Designing a minibinder for phosphopantetheine adenylyltransferase

An aspartate stands out at this site on Herpetosiphon aurantiacus phosphopantetheine adenylyltransferase, placing a charge at one end of a largely nonpolar strand. Nearby helices present phenylalanines, histidines and arginines.

Target sequence: MTIAVYPASFDPITNGHLDVAARASRLFDELVLAVAHRPYKKLLFTTEQRIAMIRESVAHLPNVRVDAFSSLVVEYALEIGATVLVRGLRAATDFEHEFQMAHINHHLAPTLDTVCLMADQRFTLLSSSAVREIAAYGGDVSSFVPAHIALALKQAYQTHEESRA

Starting binder, 77 residues: MEVEIEIIKKTEDEYEFYLKYGDNKILVKAKRISPDKLGMIGIYDAESGKVPAMFIIPKFSFEKVKELAEKFVKSLN

Here is the predicted structure of the unmutated complex.
Amino acid sequence: MTIAVYPASFDPITNGHLDVAARASRLFDELVLAVAHRPYKKLLFTTEQRIAMIRESVAHLPNVRVDAFSSLVVEYALEIGATVLVRGLRAATDFEHEFQMAHINHHLAPTLDTVCLMADQRFTLLSSSAVREIAAYGGDVSSFVPAHIALALKQAYQTHEESRA
Amino acid sequence: MEVEIEIIKKTEDEYEFYLKYGDNKILVKAKRISPDKLGMIGIYDAESGKVPAMFIIPKFSFEKVKELAEKFVKSLN
């Protein structure tokens, strides 16, 4: 039984992340989408909100579950018995960073494999920060995230939005 | 339906082979990286040459590389 971990902030999860998750769920026996709980970072959604949004987004994938962690990702992976880290690559420049991180992770956990899945061409420029920026200016994000997340983004920015008089 | 393999190169530290499963064909290039004993596995679409996946593994062997590549090509269905 192979357990894989896909760690990220997921603030929010995007269709790019969901593509990687779906592909990883076909490669491994169990996939954990691990929400990074970083209370010192300025995030749009709480950890609980991000977990709920992801669970709804992946409810159709029977071998995928959602969890949160605060530790180093390698420590979390070892704790739950995972032997694979999943990463998404959007561009060639991401490759060097992921290779450097794999070297560091190997030092900390010598048995941990890393798999990097190249983003579908549809999602090569898609990021959570881009989605948040579009939503903050009232733009339509319905093609970048599931509907429940598009609604959550709209609601998150409505209470602080002021029009010029 | 079974995985078909065509070995191009197989040395102590480097493997290159095709895998075919149904209508999917991938080229696998794998290399041991001596200083850290990590293995790097690039998986390419055989027709386009694009890299749809890469594995970085601590225990490099032909059996491990073949196992991961077979999982990958089967997952493309």
């Amino acid at each position: 039984m192979t357990i894989a971990v896909y760690p990220a902030s997921f603030d929010p999860i995007t269709n790019g992340h969901l593509d990687v998750a779906a592909r990883a769920s076909r490669l491994f026996d169990e996939l954990v989408l691990a929400v990074a709980h970083r209370p010192y970072k300025k995030l749009l959604f709480t950890t609980e909100q991000r977990i709920a949004m992801i669970r709804e987004s992946v409810a159709h994938l029977p071998n995928v579950r959602v969890d949160a962690f605060s530790s180093l990702v390698v420590e979390y992976a070892l704790e739950i018995g995972a032997t694979v880290l999943v990463r998404g690559l959007r561009a060639a420049t991401d490759f060097e960073h992921e290779f450097q991180m794999a070297h560091i992770n190997h030092h900390l956990a010598p048995t941990l494999d890393t798999v990097c899945l190249m983003a579908d061409q549809r999602f090569t420029l898609l990021s959570s920060s881009a989605v948040r920026e579009i939503a903050a200016y009232g733009g339509d994000v319905s093609s970048f995230v599931p509907a429940h997340i598009a609604l959550a983004l709209k609601q998150a920015y409505q209470t602080h939005e002021e029009s010029r008089a | 339906m079974e995985v078909e393999i065509e070995i191009i190169k197989k040395t102590e530290d480097e493997y290159e082979f095709y895998l075919k499963y149904g209508d999917n064909k991938i080229l696998v290039k794998a290399k041991r990286i001596s200083p850290d004993k990590l293995g790097m596995i690039g998986i390419y679409d055989a027709e386009s040459g694009k890299v749809p996946a890469m594995f970085i593994i601590p225990k490099f062997s032909f059996e491990k590389v073949k196992e991961l590549a077979e999982k990958f090509v089967k997952s493309l269905n």

Every structure and outcome here is a computer prediction, and none is a measurement. At the start, the binder's fifth strand pairs with the target backbone at Thr114, Cys116 and Met118, while its helix lies against target Arg26 and Leu27. Each variant makes replacements in the parent, meaning the best binder so far.

1. How would I33K, L38W, F55Y and F72I change engagement with the target? The binder's loop residue Ile33 touches target Phe99, loop residue Leu38 meets His103 and His106, strand residue Phe55 meets Val115, and helix residue Phe72 meets Leu27. Result: Predicted engagement is much weaker, and the parent stays. No reliable pose emerges, so the loss cannot be traced to any one replacement.

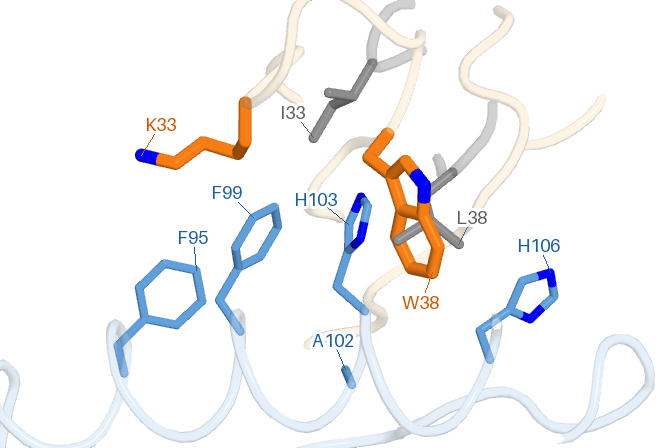
L38W and I33K near target Phe99, His103 and His106, with old side chains gray, new ones orange and target residues blue. In every panel, a dashed line is a polar contact in that particular model; the text follows the consensus of the predictions, so the two can differ.

2. If we make S34T, L38F and I56F, do we lose affinity? In the binder's loop, Ser34 has no steady contact and Leu38 touches target His103 and His106; on the pairing strand, Ile56 rests against target Phe99 and Ala102. Result: No, predicted affinity rises, and this becomes the parent. Phe38 adds target Phe99 and Ala102, Phe56 adds Phe95, Thr114 and Cys116 to its packing, and Thr34 grazes His103. The larger rings probably fill the space between the target's helix and strand better, though no replacement is tested separately.

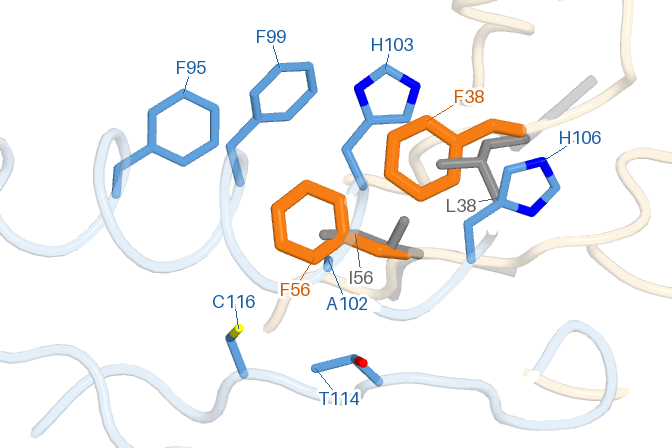
I56F and L38F with target Phe95, Phe99, Ala102, His103 and His106.

3. Is P52L neutral for binding? Binder Pro52, on the pairing strand, shares a backbone hydrogen bond with target Met118. Result: No, it is predicted to be detrimental, and the parent is kept. Leu52 preserves that bond. Elsewhere, binder Lys71 settles against target Leu27, while binder Asp36 loses its packing with His106. These small shifts do not clearly explain the decline.

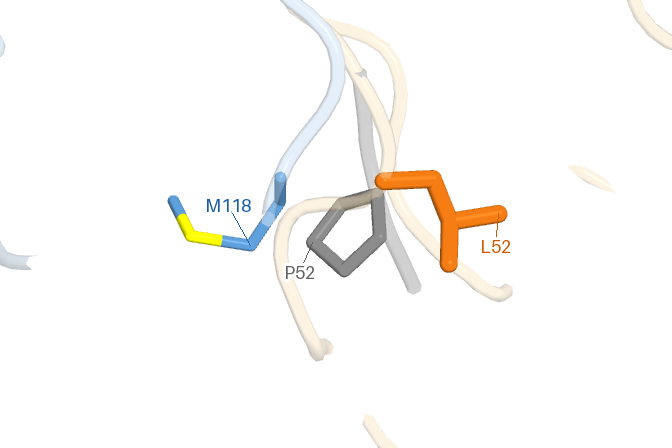
P52L beside target Met118.

4. What would D36N, F38Y, F55M and I57V do to engagement? The binder's loop residue Asp36 hydrogen-bonds to target His106, and Phe38 covers Phe99, Ala102, His103 and His106. Its strand residues Phe55 and Ile57 touch target Val115 and Asp113, respectively. Result: Modelled engagement weakens sharply, and nothing is carried forward. The binder has no convincing placement. Disturbing the loop and strand together may be too much, even with fairly conservative chemistry.

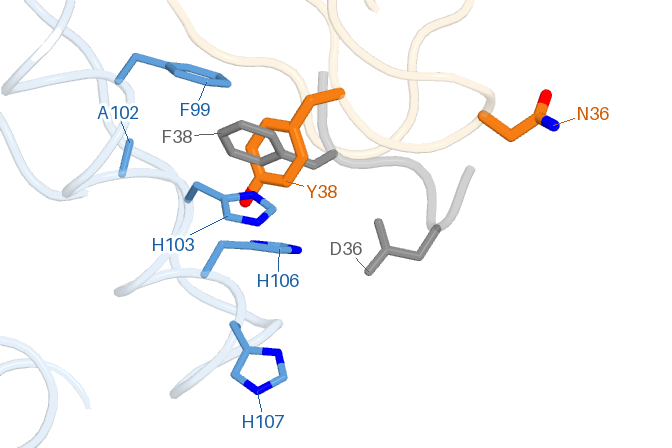
F38Y and D36N with target Phe99, His103, His106 and His107.

5. Do T34H, F55E, P58M and K71S cost affinity? Binder Thr34 brushes target His103, and helix residue Lys71 brushes Thr2 and Leu27. Binder Phe55 meets target Val115, while Pro58, in the loop after the strand, meets His106, Pro110, Leu112 and Asp113. Result: Yes, predicted affinity falls steeply, so the parent stands. There is no dependable pose. A charged glutamate facing nonpolar Val115 is one plausible cause among several.

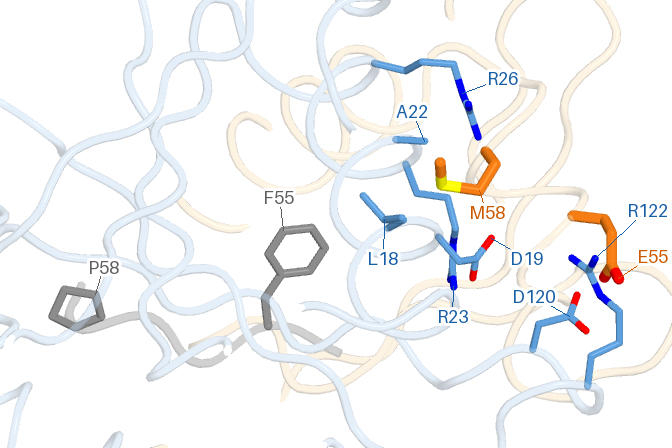
P58M and F55E, overlaid on the parent's pose, with target Asp19, Arg23, Arg26 and Asp120.

6. Are T34E, I57D and P58S neutral together? Binder Thr34 lightly touches target His103, Ile57 lies against Asp113, and Pro58 sits among His106, Pro110, Leu112 and Asp113. Result: No, they are computed to be highly detrimental and are dropped. No trustworthy complex is available to inspect, but an aspartate at binder position 57 could repel target Asp113.

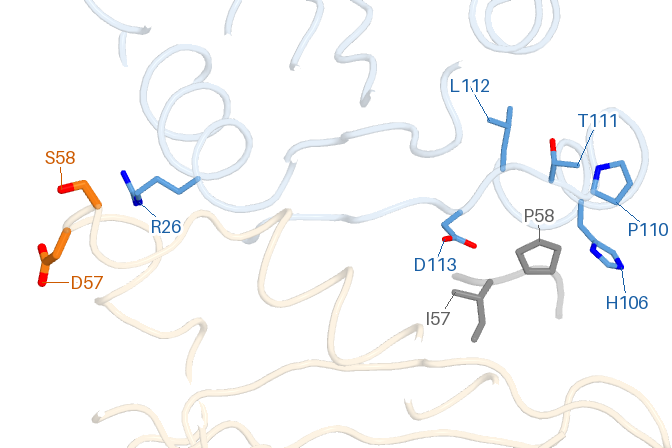
P58S and I57D, overlaid on the parent's pose, with target His106, Pro110, Leu112 and Asp113.

7. How would engagement respond to A53G, M54Q, F55Y and L68Q? Along the binder's strand, Ala53 skims target Cys116 through Met118, Met54 touches Phe95 and pairs with Cys116, and Phe55 meets Val115. Binder helix residue Leu68 just reaches target Asp113. Result: Predicted engagement drops greatly, leaving the parent in place. The pose is uncertain. Glycine may loosen the pairing strand, and the glutamines may weaken nonpolar packing.

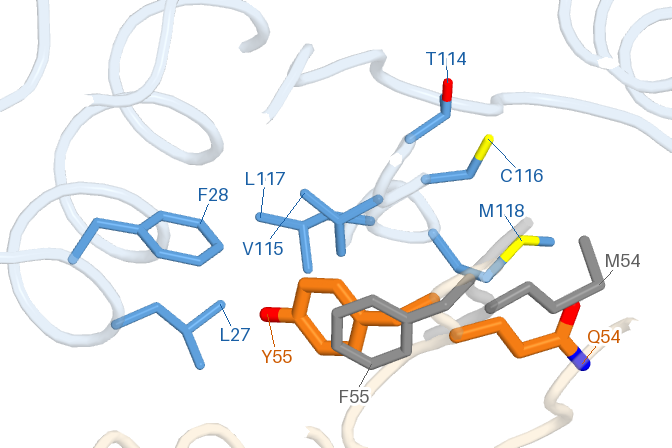
M54Q and F55Y, overlaid on the parent's pose, with target Leu27, Phe28 and Thr114 through Met118.

8. If we make F55L, I57K and L68N, does affinity suffer? Binder Phe55 rests on target Val115, while binder Ile57 and, faintly, Leu68 touch Asp113. Result: Yes, expected affinity is far lower, and the parent remains. Lysine might seem a good partner for Asp113, yet no credible pose forms. Trading away nonpolar bulk could disturb both the interface and the binder's own fold.

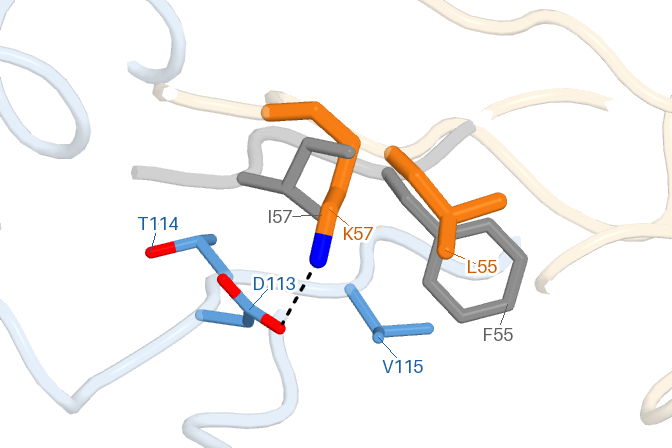
F55L and I57K with target Asp113, Thr114 and Val115.

9. Is F56N a neutral change? Binder Phe56 nestles among target Phe95, Phe99, Ala102, Thr114 and Cys116, with its backbone bonded to that of Thr114. Result: No, it severely harms predicted binding, and Phe56 stays. The variant has no well-defined placement. Because this replacement comes alone, it suggests that a small polar amide cannot stand in for the ring in this mostly nonpolar pocket.

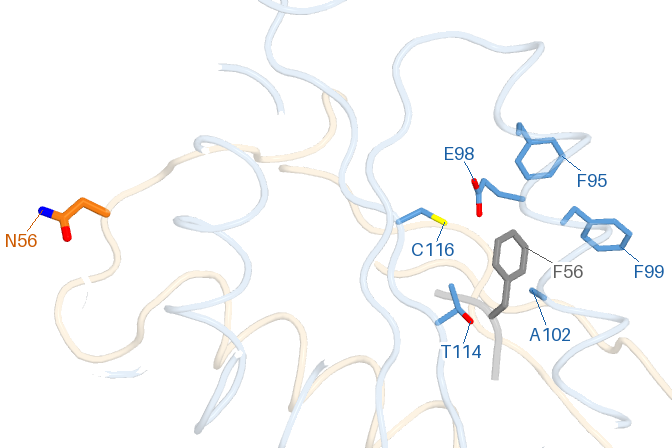
F56N, overlaid on the parent's pose, with target Phe95, Phe99, Ala102 and Thr114.

10. How would P58N alter engagement? The binder's loop residue Pro58 lies against target His106, Pro110, Leu112 and Asp113. Result: Modelled engagement is much stronger, and this becomes the parent. Asn58 hydrogen-bonds to target His106 and Asp113 and to the backbone of Pro110 and Leu112, and its own backbone also bonds to Asp113. It probably satisfies polar groups that proline, which has no hydrogen-bond donor, could only cover. Elsewhere, binder Ser75 regains a backbone bond to target Arg26, and binder Phe38 loses contact with Phe99.

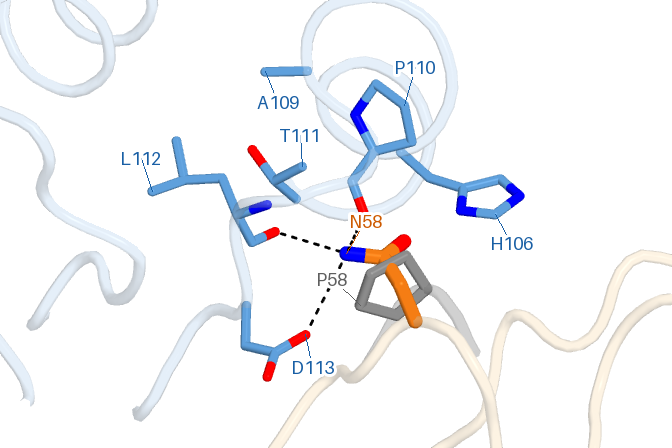
P58N with target His106, Pro110, Leu112 and Asp113.

11. Do we lose affinity with M54A, F56W and K64R? Binder Met54 touches target Phe95, Phe56 fills the pocket by Phe99 and Ala102, and helix residue Lys64 forms a salt bridge with Asp113. Result: Yes, computed affinity plunges, and the parent is retained. With no reliable pose, the cause is open: tryptophan may crowd the pocket, alanine gives up packing surface, and arginine keeps the charge but changes its shape.

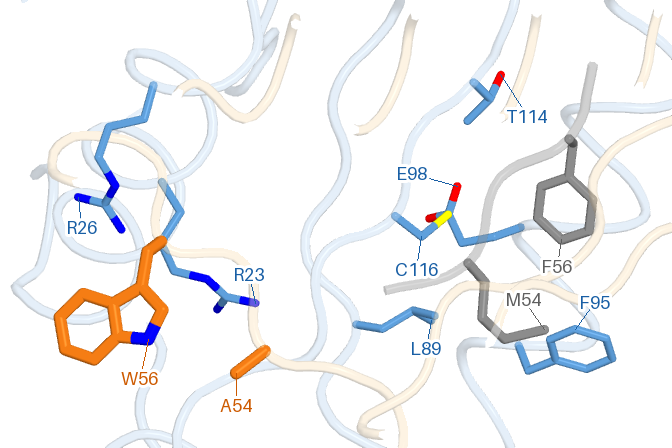
F56W and M54A, overlaid on the parent's pose, with target Phe95, Glu98, Thr114 and Cys116.

12. Is the combination of T34A, M40W and A53L neutral? Binder Thr34 grazes target His103 and His106, Met40 on the fourth strand touches Phe95, and Ala53 skims Cys116 and Leu117. Result: No, it is predicted to be very detrimental and is set aside. The pose shifts, with the backbone of binder Leu53 now bonding to target Arg23 and Met118. Ala34 and Trp40 find no steady partner, and binder Asp36 lets go of target His106. The added bulk may push the paired strands out of alignment.

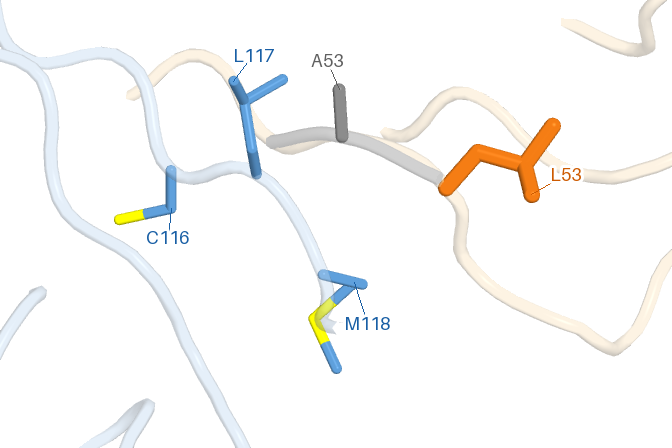
A53L with target Cys116, Leu117 and Met118.

13. How would K71N affect engagement? Lys71, on the binder's helix, leans against target Leu27. Result: Predicted engagement is about the same, and the parent keeps Lys71. The shorter Asn71 only just reaches Leu27, which suggests that this peripheral contact contributes little.

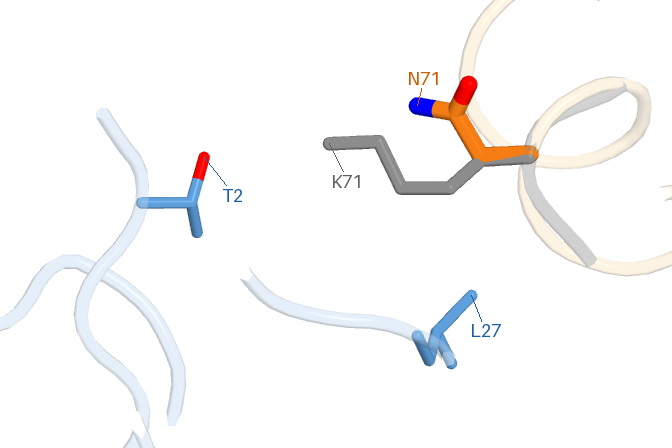
K71N with target Thr2 and Leu27.

14. If we make F55Y alone, do we lose affinity? Binder Phe55 sits on the pairing strand against target Val115. Result: Yes, predicted affinity falls a long way, and the parent is unchanged. The added hydroxyl may be hard to accommodate among this parent's side chains, but there is no dependable pose to show why.

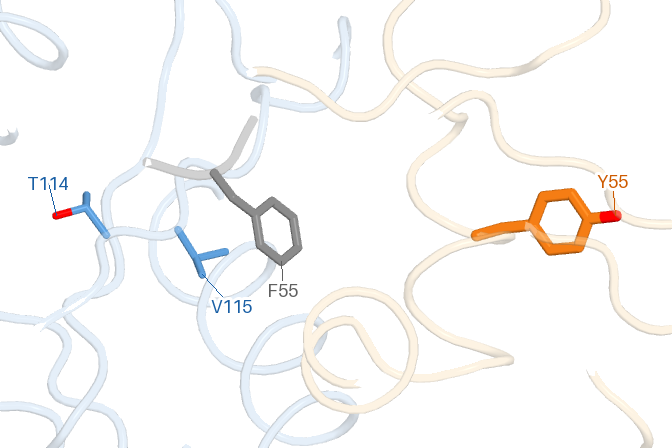
F55Y, overlaid on the parent's pose, with target Thr114 and Val115.

15. Are V51L, P52L, M54I and F55Y neutral as a group? Binder Val51, just before the strand, brushes target Met118. Binder Pro52 makes backbone bonds to target Arg23 and Met118, Met54 touches Phe95, and Phe55 touches Val115. Result: No, they benefit predicted binding, and all enter the new parent. Leu51 now presses against Met118, Leu52 keeps the Met118 bond but loses Arg23, and Ile54 and Tyr55 retain their predecessors' contacts. P52L and F55Y each hurt alone, so their effects appear to depend on their neighbors. Joint repacking along the strand is possible, but no single replacement can take the credit.

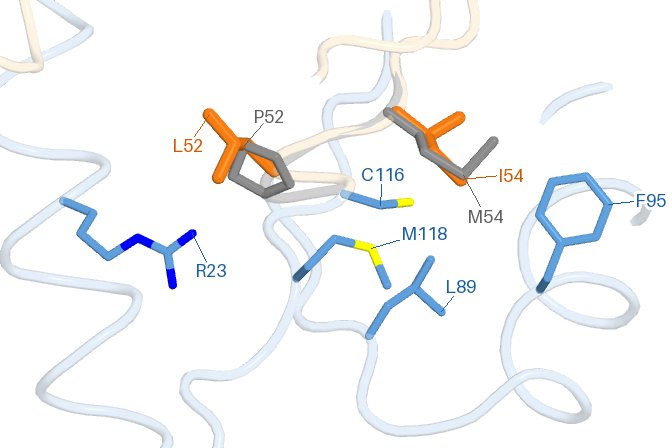
M54I and P52L with target Arg23, Phe95, Cys116 and Met118.

16. How would F56M, N58L and F72Y change engagement? Binder Phe56 occupies the pocket by target Phe95 and Phe99, Asn58 bonds to His106, Asp113 and the loop between them, and Phe72 touches Leu27. Result: Computed engagement weakens, so the parent stays. Met56 misses target Phe95 and Cys116, Leu58 keeps its backbone bond but has no side-chain hydrogen bonds, and Tyr72 still meets Leu27. Binder Ile33 also leaves target Phe99. Thinner packing and lost polar contacts may both contribute.

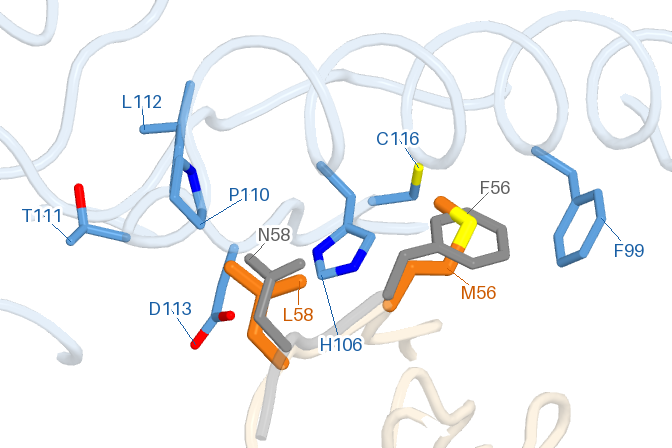
F56M and N58L with target Phe99, His106, Pro110, Asp113 and Cys116.

17. Does I57R cost us affinity? The binder's strand residue Ile57 rests against target Asp113. Result: Yes, predicted affinity drops sharply, and Ile57 is kept. Arg57 does form a salt bridge with Asp113, but binder Asp36 loses its hold on target His106, and binder Phe56 loses Glu98. Asp113 already has partners in binder Lys64 and Asn58, so another may offer too little to offset the disturbance.

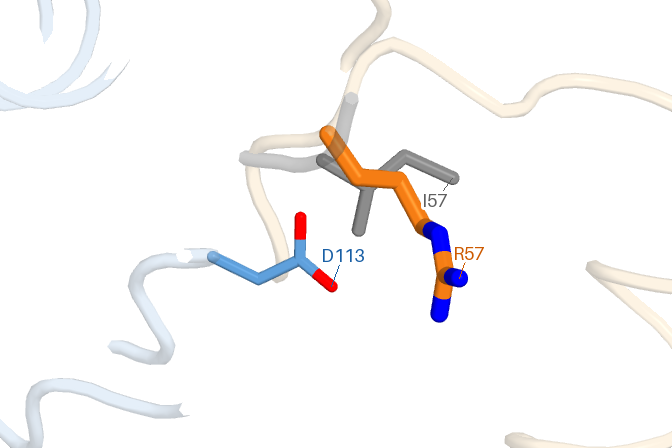
I57R beside target Asp113.

18. Are D36A, I54T and F56W neutral for binding? Binder Asp36 hydrogen-bonds to target His106, Ile54 touches Phe95 and pairs with Cys116, and Phe56 fills its pocket while pairing with Thr114. Result: No, they are predicted to be strongly detrimental, and the parent holds. Ala36 has no steady contact, Thr54 only grazes target Thr114 and Cys116, and Trp56 keeps just Phe95 and Phe99. The backbone bonds at binder positions 54 and 56 disappear, perhaps because the larger ring pries the strands apart, though its effect is not isolated.

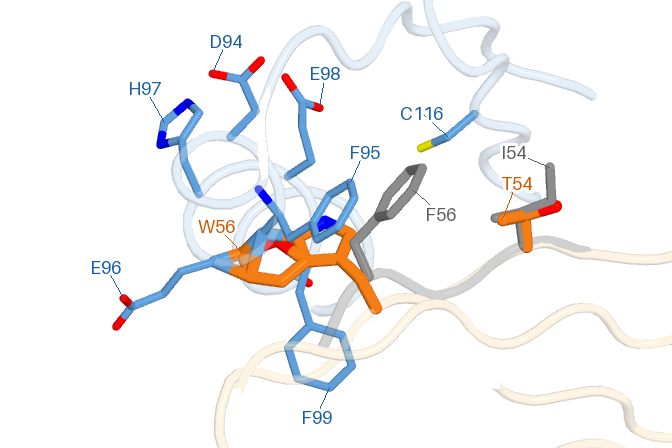
F56W and I54T, with the parent overlaid on the variant's pose, near target Phe95, Glu98, Phe99 and Cys116.

The best design overall is variant 15, which is predicted to bind far better than the start. It carries S34T, L38F, V51L, P52L, M54I, F55Y, I56F and P58N.

Final sequence: MEVEIEIIKKTEDEYEFYLKYGDNKILVKAKRITPDKFGMIGIYDAESGKLLAIYFINKFSFEKVKELAEKFVKSLN

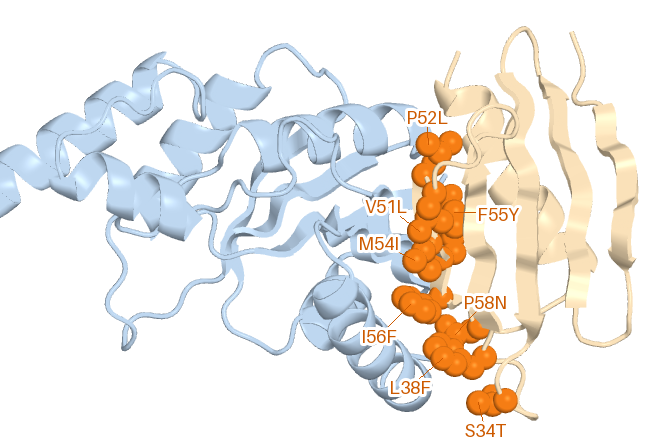
The whole final complex, with the target pale blue, the binder pale orange and side chains that differ from the start as orange spheres.

What does this target want from a binder? The predictions favor a strand paired with target Thr114, Cys116 and Met118, carrying a phenylalanine at binder position 56 for the pocket by target Phe95, Phe99 and Ala102. Just past the strand, they favor an asparagine at 58 to bond with target His106, Asp113 and the intervening loop, the clearest gain from a single replacement.

Around these anchors, the favored binder sets Ile33, Phe38 and Met40 against the target's helix, with Asp36 bonded to target His106 and Lys64 bridging to Asp113. Binder Leu51, Leu52, Ile54 and Tyr55 are favored as a set, while position 71 tolerates a shorter polar side chain.

The predictions argue against asparagine at 56, against arginine at 57 despite its salt bridge, and against making P52L or F55Y alone. Tryptophan at 38, 40 or 56 and other charged replacements at 55 or 57 also fare poorly, although that evidence comes only from variants with several replacements.